The binder covers a surface of single-stranded DNA-binding protein that is built mainly from β-strands and their connecting loops, where exposed aromatic and aliphatic side chains lie among basic and acidic ones. The starting design is a 65-residue minibinder that lays two helices across this surface.

Target sequence: MINTTVFTGRVTKALEVRQTSNGKSVGSVNLAVNRNFKNQDGNYDADFPMLQFWGKMADNFAKYTSKGSLVGIEGRLQTRNYEDKNGNRVYVTEIVVNNFTLLDSKNNNNQSNNSNPFENPSAPTNNTGEPEISDDDLPF

Starting binder sequence: SRAEAIRRLDRIEDRLMRELYALSDQINRLIEEGGDPDEIVRLMRRYNAVHEAFKRAYEAEEALQ

Backbone model:
């Protein structure tokens, strides 16, 4: 049976990677995927699939992306559902990521004619600002 | 100000994402332990609601930029 999903979109928050009890890395983040057609109001709606990353994929994604990164995602749809005692069923849908591609321009990676074939860290990730403010600073 | 509103929305987004992580872990743990189906469904509904709130906060922030 075929189960493949492909998206291009922007990372909505930096991926937070955590460890399971077995020591496996795991992380989840929404991707903002704009639709390529307008709604009745003339606006483009967006979809926010929840991506799930495991193991080295999670570590690598967190290393090379941050909020706003443009990425290509290939993965599979996974739907969890549960029924309560009254027979009401609820669904949660996630995308288990198999592969990702950075689609942002990187000056150092595109440095002309310098053929440094090794994984030169020119595709580095974050290191930008620390969290600025705690929730205690929100007035509302 | 516009900049203050953007920072406020970004903090709300951070809080909502952390809640999604916590809910996901709780749901997974209860499913593995064979927990109460009513509680699992309640947490999954909360997960979906928090996910929608994140979407709205993100879209509001994008509109200010």
């Amino acid at each position: 049976m075929i189960n493949t999903t492909v998206f291009t979109g922007r990372v909505t928050k930096a991926l937070e990677v955590r460890q399971t009890s077995n020591g496996k890395s795991v992380g989840s983040v929404n991707l903002a995927v704009n639709r390529n057609f307008k709604n009745q109001d003339g606006n483009y709606d967006a979809d926010f699939p929840m991506l799930q990353f495991w193991g080295k994929m999670a570590d690598n994604f967190a290393k090379y992306t941050s909020k706003g990164s443009l990425v290509g995602i290939e993965g599979r749809l996974q739907t969890r559902n549960y029924e309560d005692k009254n027979g009401n069923r609820v669904y949660v849908t996630e995308i288990v990521v198999n592969n990702f591609t950075l689609l942002d321009s990187k000056n150092n990676n595109n440095q002309s004619n310098n053929s440094n074939p090794f994984e030169n860290p020119s595709a580095p990730t974050n290191n930008t600002g620390e969290p600025e403010i705690s929730d205690d600073d929100l007035p509302f | 100000s516009r900049a203050e509103a953007i920072r406020r929305l970004d903090r709300i987004e951070d809080r909502l994402m952390r809640e999604l992580y916590a809910l996901s872990d709780q749901i997974n743990r209860l499913i593995e332990e064979g927990g109460d189906p009513d509680e699992i469904v309640r947490l999954m509904r909360r997960y979906n609601a928090v996910h929608e709130a994140f979407k709205r906060a993100y879209e509001a922030e994008e509109a200010l930029q």

All structures described here are computed, and calculation, not measurement, decides whether a mutation strengthens binding, weakens it or leaves it alone. Each candidate is made from the template, meaning the best design so far, and is compared with it. The starting design is the first template.

Candidate 1 carries V41L/Y47V, both in helix 2. In the template, Val41 rests against target Tyr82, Glu83, Asp84 and Val90, while the binder's Tyr47 lies on target Val92. The pair is strongly disfavored by the calculation. No reliable bound arrangement emerges, so the new side chains cannot be assigned contacts. Leucine may crowd a site that fits valine, or the smaller residue at position 47 may leave target Val92 uncovered, but the two effects cannot be separated.

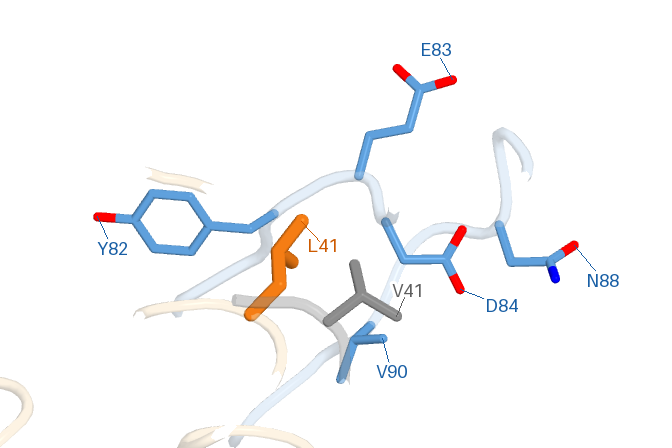
V41L near target Tyr82, Glu83, Asp84 and Val90, with the old side chain in gray, the new one in orange and target residues in blue. Only one of the repeated predictions is pictured each time, with dashes for its possible hydrogen bonds; the text goes by what most predictions agree on, which may be fewer bonds.

Candidate 2 introduces N48M in helix 2, replacing an asparagine that hydrogen-bonds to the backbone of target Tyr91. This mutation is predicted to diminish binding sharply, and the binder can no longer be placed with confidence. An amide can pair with the exposed backbone of a strand in a way that methionine cannot, so the original bond probably helps hold the helix in register.

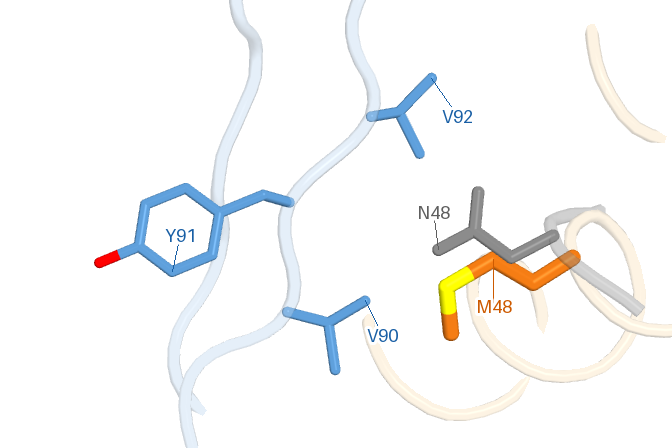
N48M, laid onto the template's pose, with target Val90, Tyr91 and Val92.

Candidate 3 combines S24E/I27K in helix 1, where Ser24 has no consistent partner and Ile27 only grazes target Arg80. Predicted binding is essentially unchanged, and the template is kept. The new Glu24 forms a salt bridge with target Arg18 and a hydrogen bond with target Ser28, but it also sits near the target's acidic Glu94. Binder Lys27 brings a positive charge close to target Arg80, which loses its hydrogen bond with binder Asn28. On a patch of such mixed charge, the gains and penalties plausibly cancel.

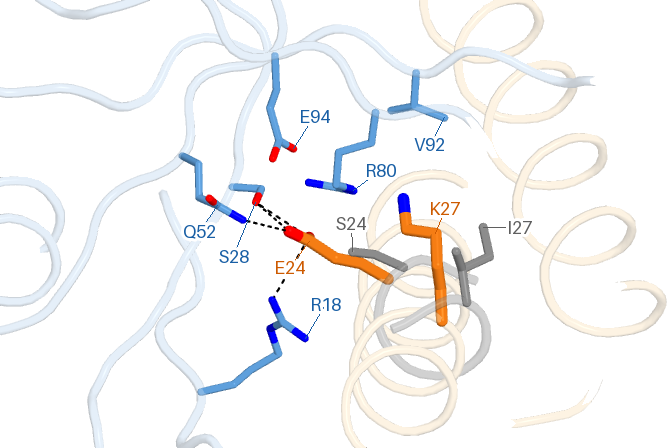
S24E/I27K with target residues including Arg18, Ser28, Arg80 and Glu94.

In candidate 4, P37W replaces a proline at the start of helix 2 that leans on target Tyr82. The candidate underperforms in silico. Tryptophan still contacts that tyrosine, but binder Asp38 loses its hydrogen bond to the backbone of target Lys85, and binder Val41 parts from target Glu83. The bulky ring may unsettle this end of the helix, at a cost that new contacts made by binder Met17 elsewhere do not repay.

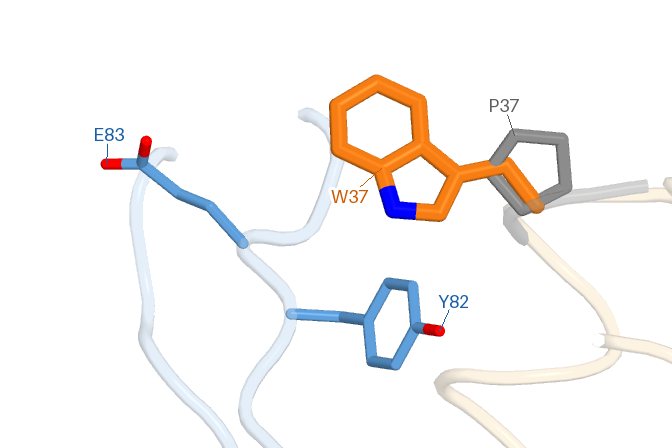
P37W beside target Tyr82 and Glu83, with the template laid onto the candidate's pose.

Candidate 5 makes E13W/R15K in helix 1. Glu13 lies against target Lys13 and forms salt bridges with it and with target Lys67, whereas binder Arg15 has no lasting contact across the interface. The combination is computed to be highly unfavorable and yields no trustworthy model of the complex. Removing a carboxylate from between two lysines is the likelier cause, although a contribution from R15K cannot be excluded.

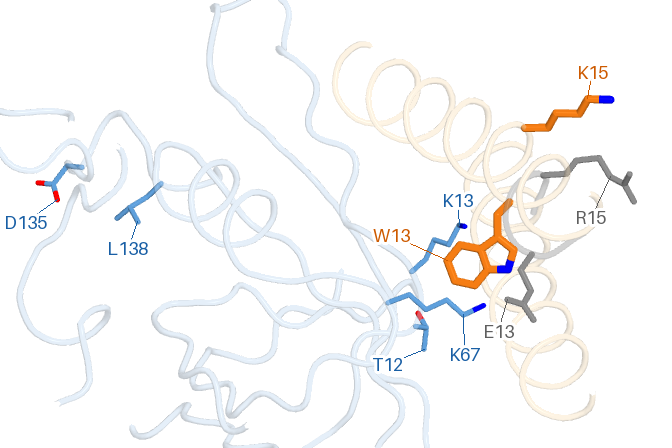
E13W/R15K with target Thr12, Lys13, Lys67, Asp135 and Leu138.

Candidate 6, F54Y, adds a hydroxyl to a helix 2 ring that nestles against target Thr12, Lys13 and Asn30. The calculation disfavors it heavily. With no dependable pose, the reason can only be inferred: the tip of the ring may be enclosed too closely to give a hydroxyl either room or a hydrogen-bonding partner.

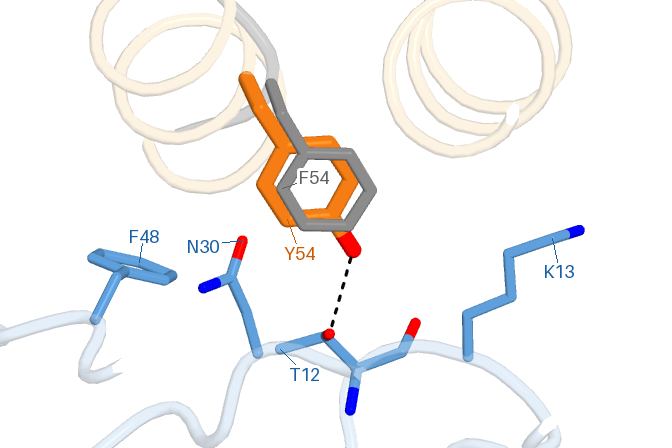
F54Y among target Thr12, Lys13, Asn30 and Phe48.

Candidate 7 carries E13I alone, placing a branched hydrocarbon where glutamate pairs with target Lys13 and Lys67. It is predicted to diminish binding. Isoleucine finds no stable contact, and target Lys13 also loses its salt bridge with binder Asp10 and its packing with binder Phe54. The salt bridge from binder Arg18 to target Glu16 disappears as well. The glutamate thus appears both to complement the lysines' charge and to organize the interactions around them.

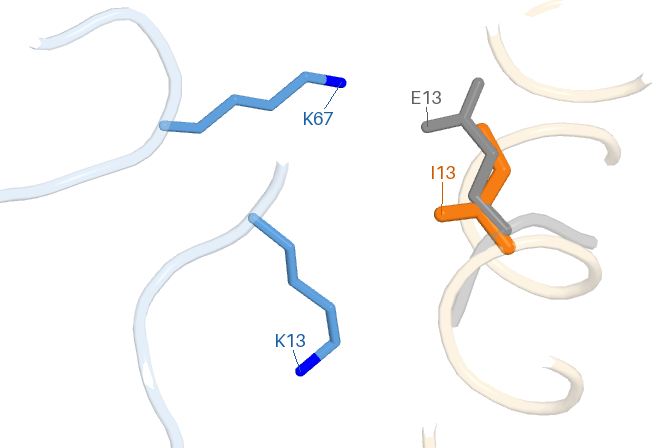
E13I with target Lys13 and Lys67.

Candidate 8 introduces I31E near the end of helix 1, where isoleucine sits against target Tyr82. This mutation is favored by the calculation, and the candidate becomes the template. Glu31 preserves the packing on that tyrosine, adds a hydrogen bond to it and forms a salt bridge with target Arg80. Glutamate probably suits the site because its methylene groups can lie on the ring while its carboxylate reaches polar partners that isoleucine cannot use.

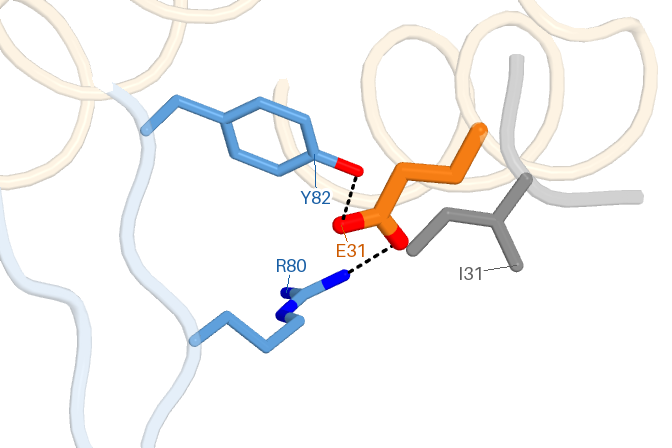
I31E with target Arg80 and Tyr82.

Candidate 9, E13L/E31D, alters two binder glutamates: Glu13, paired with target Lys13 and Lys67, and the newly installed Glu31, which engages target Arg80 and Tyr82. Together the mutations are computed to be unfavorable. Leu13 merely brushes the lysines. Asp31 keeps the hydrogen bond and packing with the tyrosine but lacks the salt bridge, presumably because it is one methylene shorter. Each mutation removes charge pairing, so the loss cannot be assigned to either alone.

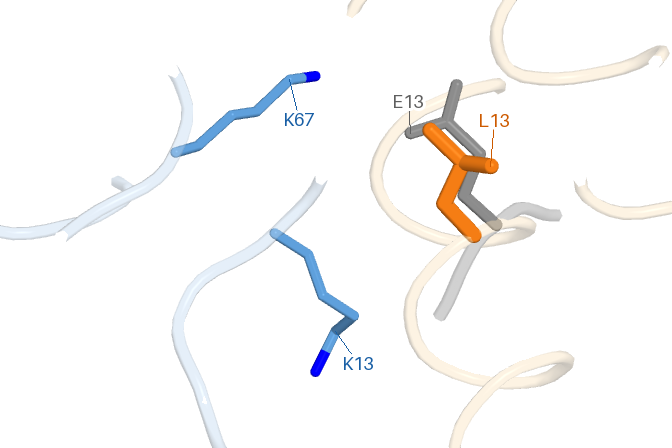
E13L with target Lys13 and Lys67.

Candidate 10 makes L9Q at a helix 1 position with no persistent target contact. The calculation finds no appreciable difference, and the mutation is not carried forward. Glutamine likewise stays unengaged, which suggests that this side chain contributes little to the modelled interface.

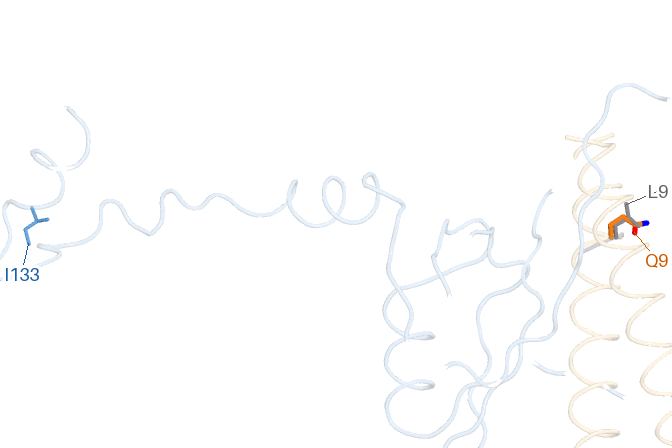
L9Q with target Ile133.

Candidate 11 carries I12W/S24L in helix 1. Ile12 has no regular partner on the target, and Ser24 makes only glancing contact with target Arg80. The candidate outperforms the template in silico and replaces it, so both mutations join I31E. Trp12 shows no settled contact in this model, while Leu24 lightly touches target Ser28, Gln52, Arg80 and Glu94. Leucine may fill space over the strands and favor the helix more than serine does, but contacts this faint do not fully explain the gain.

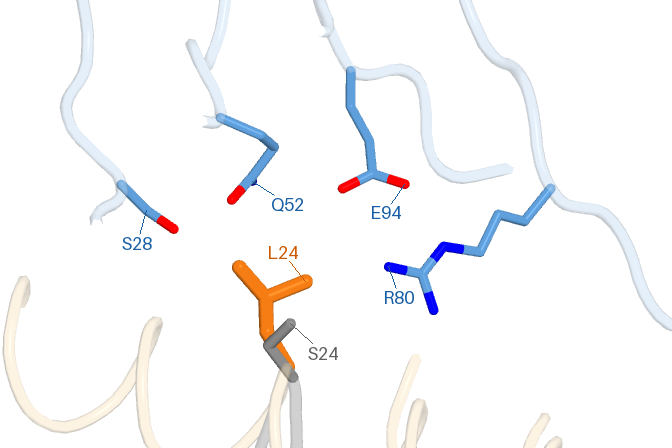
S24L with target Ser28, Gln52, Arg80 and Glu94.

In candidate 12, D10L replaces a helix 1 aspartate that forms salt bridges with target Lys13 and Lys67 and, through its backbone, a hydrogen bond with the former. The mutation is predicted to diminish binding greatly. Leu10 holds no steady contact, and binder Glu13 and Phe54 both lose their interactions with target Lys13. As with E13I, removing one acid seems to loosen the whole cluster around this lysine.

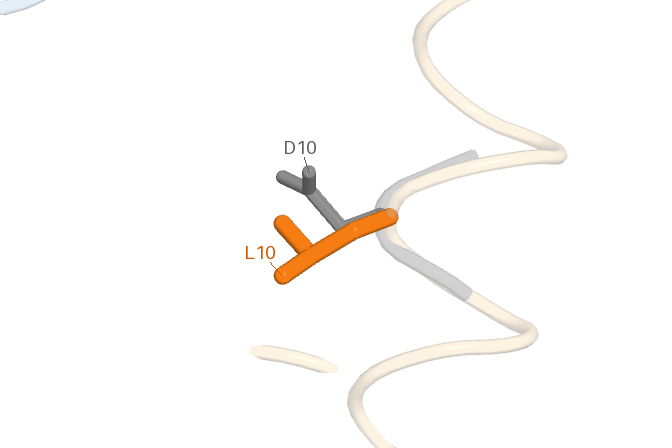
D10L, with the template laid onto the candidate's pose and no target residue near enough to be drawn.

Candidate 13, E31W, puts a large aromatic residue in place of the glutamate that links target Arg80 and Tyr82. It underperforms in silico by a wide margin. Tryptophan still lies against the tyrosine, but the salt bridge and hydrogen bond are gone, and binder Met44 trades its contact with target Arg80 for one with target Asn81. A larger nonpolar surface apparently cannot substitute for the carboxylate.

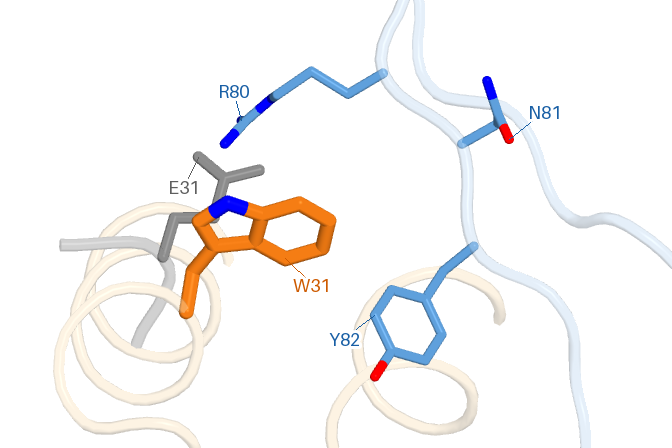
E31W with target Arg80, Asn81 and Tyr82.

Candidate 14 applies W12I, restoring the original residue at a position where tryptophan has no firm target contact. The reversion is computed to be neutral, and the template keeps Trp12. The restored isoleucine is also without a partner. Because this candidate retains Leu24, it separates the mutations of candidate 11 and points to S24L as the main source of that predicted gain.

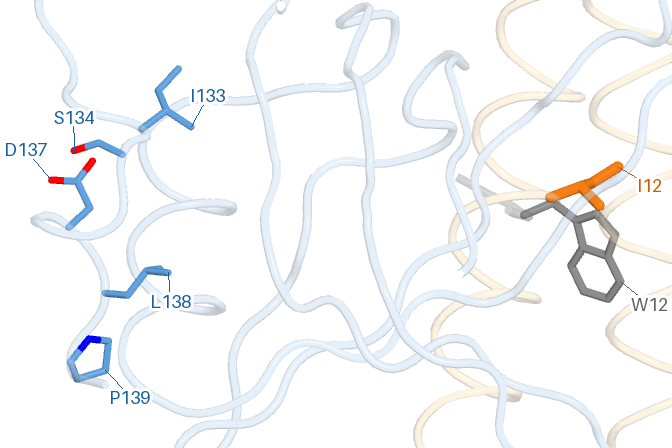
W12I with target Ile133, Ser134, Asp137, Leu138 and Pro139.

Candidate 15 introduces L20Q in the middle of helix 1, where leucine rests on target Met50. The mutation is predicted to boost binding and enters the template. Gln20 maintains the methionine contact and adds a hydrogen bond to target Asn30. Nearby, target Glu16 gains packing from binder Arg18 and a hydrogen bond from binder Tyr21. Glutamine seems to provide enough aliphatic surface for the methionine while offering an amide to the polar residue beside it.

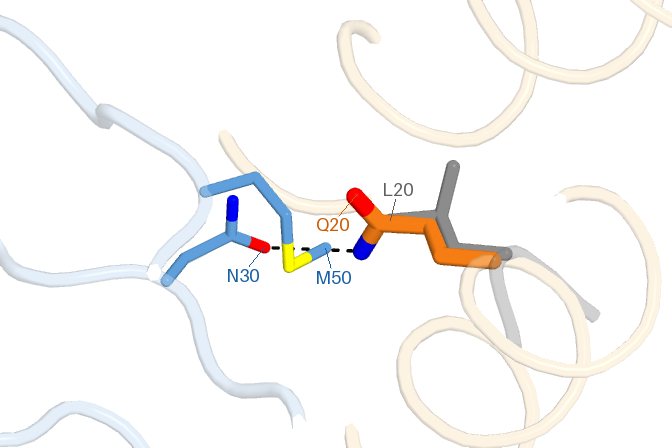
L20Q with target Asn30 and Met50.

Candidate 16 carries E31Y, substituting a phenol for the carboxylate that bonds to target Arg80 and Tyr82. The calculation disfavors the exchange. Tyr31 packs against both residues but reproduces neither the salt bridge nor the hydrogen bond, and the binder shifts on the target. Together with the isoleucine, aspartate and tryptophan variants, this suggests that position 31 is best served by a negative charge with enough reach to meet the arginine.

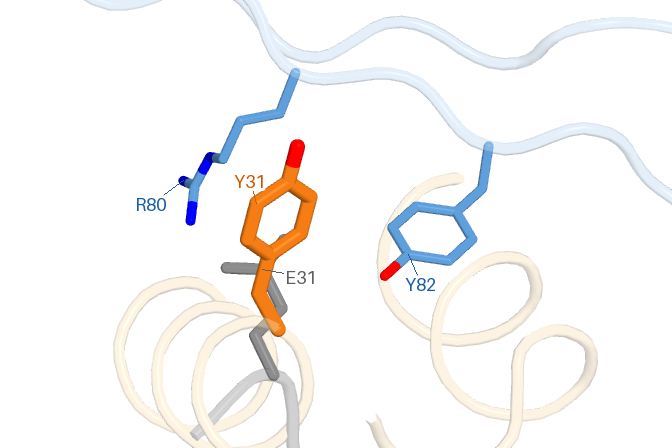
E31Y with target Arg80 and Tyr82.

Candidate 17 makes D14Q in helix 1, replacing an aspartate that forms a salt bridge with target Lys13. It performs on a par with the template in silico and is not adopted. Gln14 lies against the same lysine and hydrogen-bonds to target Glu16. These contacts may compensate for the lost charge pair, especially as binder Asp10 and Glu13 are still present.

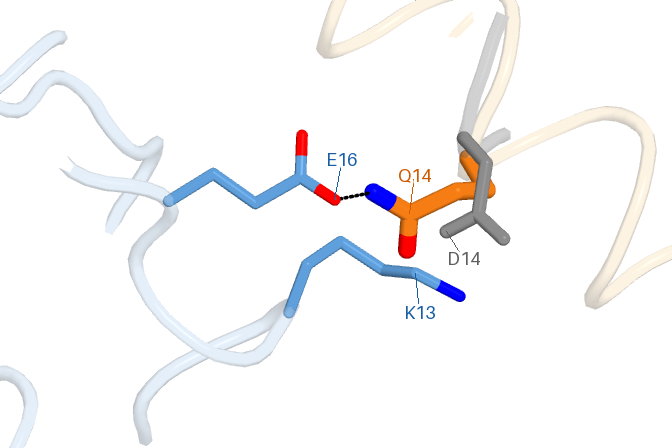
D14Q with target Lys13 and Glu16.

The best design overall is candidate 15, which carries I12W/L20Q/S24L/I31E. It is strongly favored over the starting design by the calculation, and its interface is modelled with confidence. In that model, binder Leu24 rests on target Glu94, and binder Trp12 reaches target Ile133 and Leu138, although the earlier reversion suggests that the tryptophan adds little.

Final binder sequence: SRAEAIRRLDRWEDRLMREQYALLDQINRLEEEGGDPDEIVRLMRRYNAVHEAFKRAYEAEEALQ

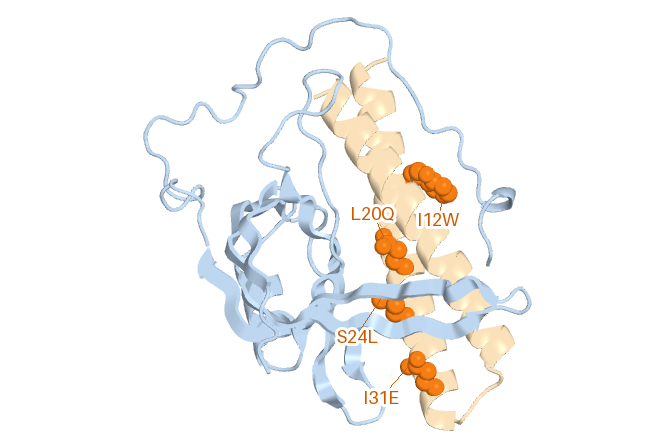
The whole final complex, with the target in pale blue, the binder in pale orange and the side chains of I12W/L20Q/S24L/I31E as orange spheres.

For this target, the predictions favor a binder with acidic anchors toward both ends of helix 1. At one end, binder Asp10 and Glu13 pair with target Lys13 and Lys67, and hydrophobic replacements are disfavored, whereas the neighboring binder position 14 tolerates glutamine. At the other, glutamate at binder position 31 engages both Arg80 and Tyr82 of the target and is preferred to isoleucine or an aromatic ring. Between these anchors, the calculations favor glutamine at position 20, serving target Asn30 and Met50 together, and leucine at position 24. The gains at positions 20 and 31 share a pattern: the new side chain keeps the existing packing and adds a polar interaction. Binder positions 9 and 12 appear permissive for the residues tried.

Along helix 2, the predictions favor keeping Asn48 for its bond to the backbone of target Tyr91, Phe54 against target Thr12, Lys13 and Asn30, and the compact Pro37 beside target Tyr82. Binder Val41 and Tyr47 are also best retained, though they are tested only as a pair. The changes to avoid are stripping charge from the acidic anchors, adding bulk or even a hydroxyl at the packed helix 2 positions tried, and replacing the backbone-binding amide with a nonpolar side chain. New charges that land beside like charges on the target bring no predicted benefit, even when a salt bridge comes with them.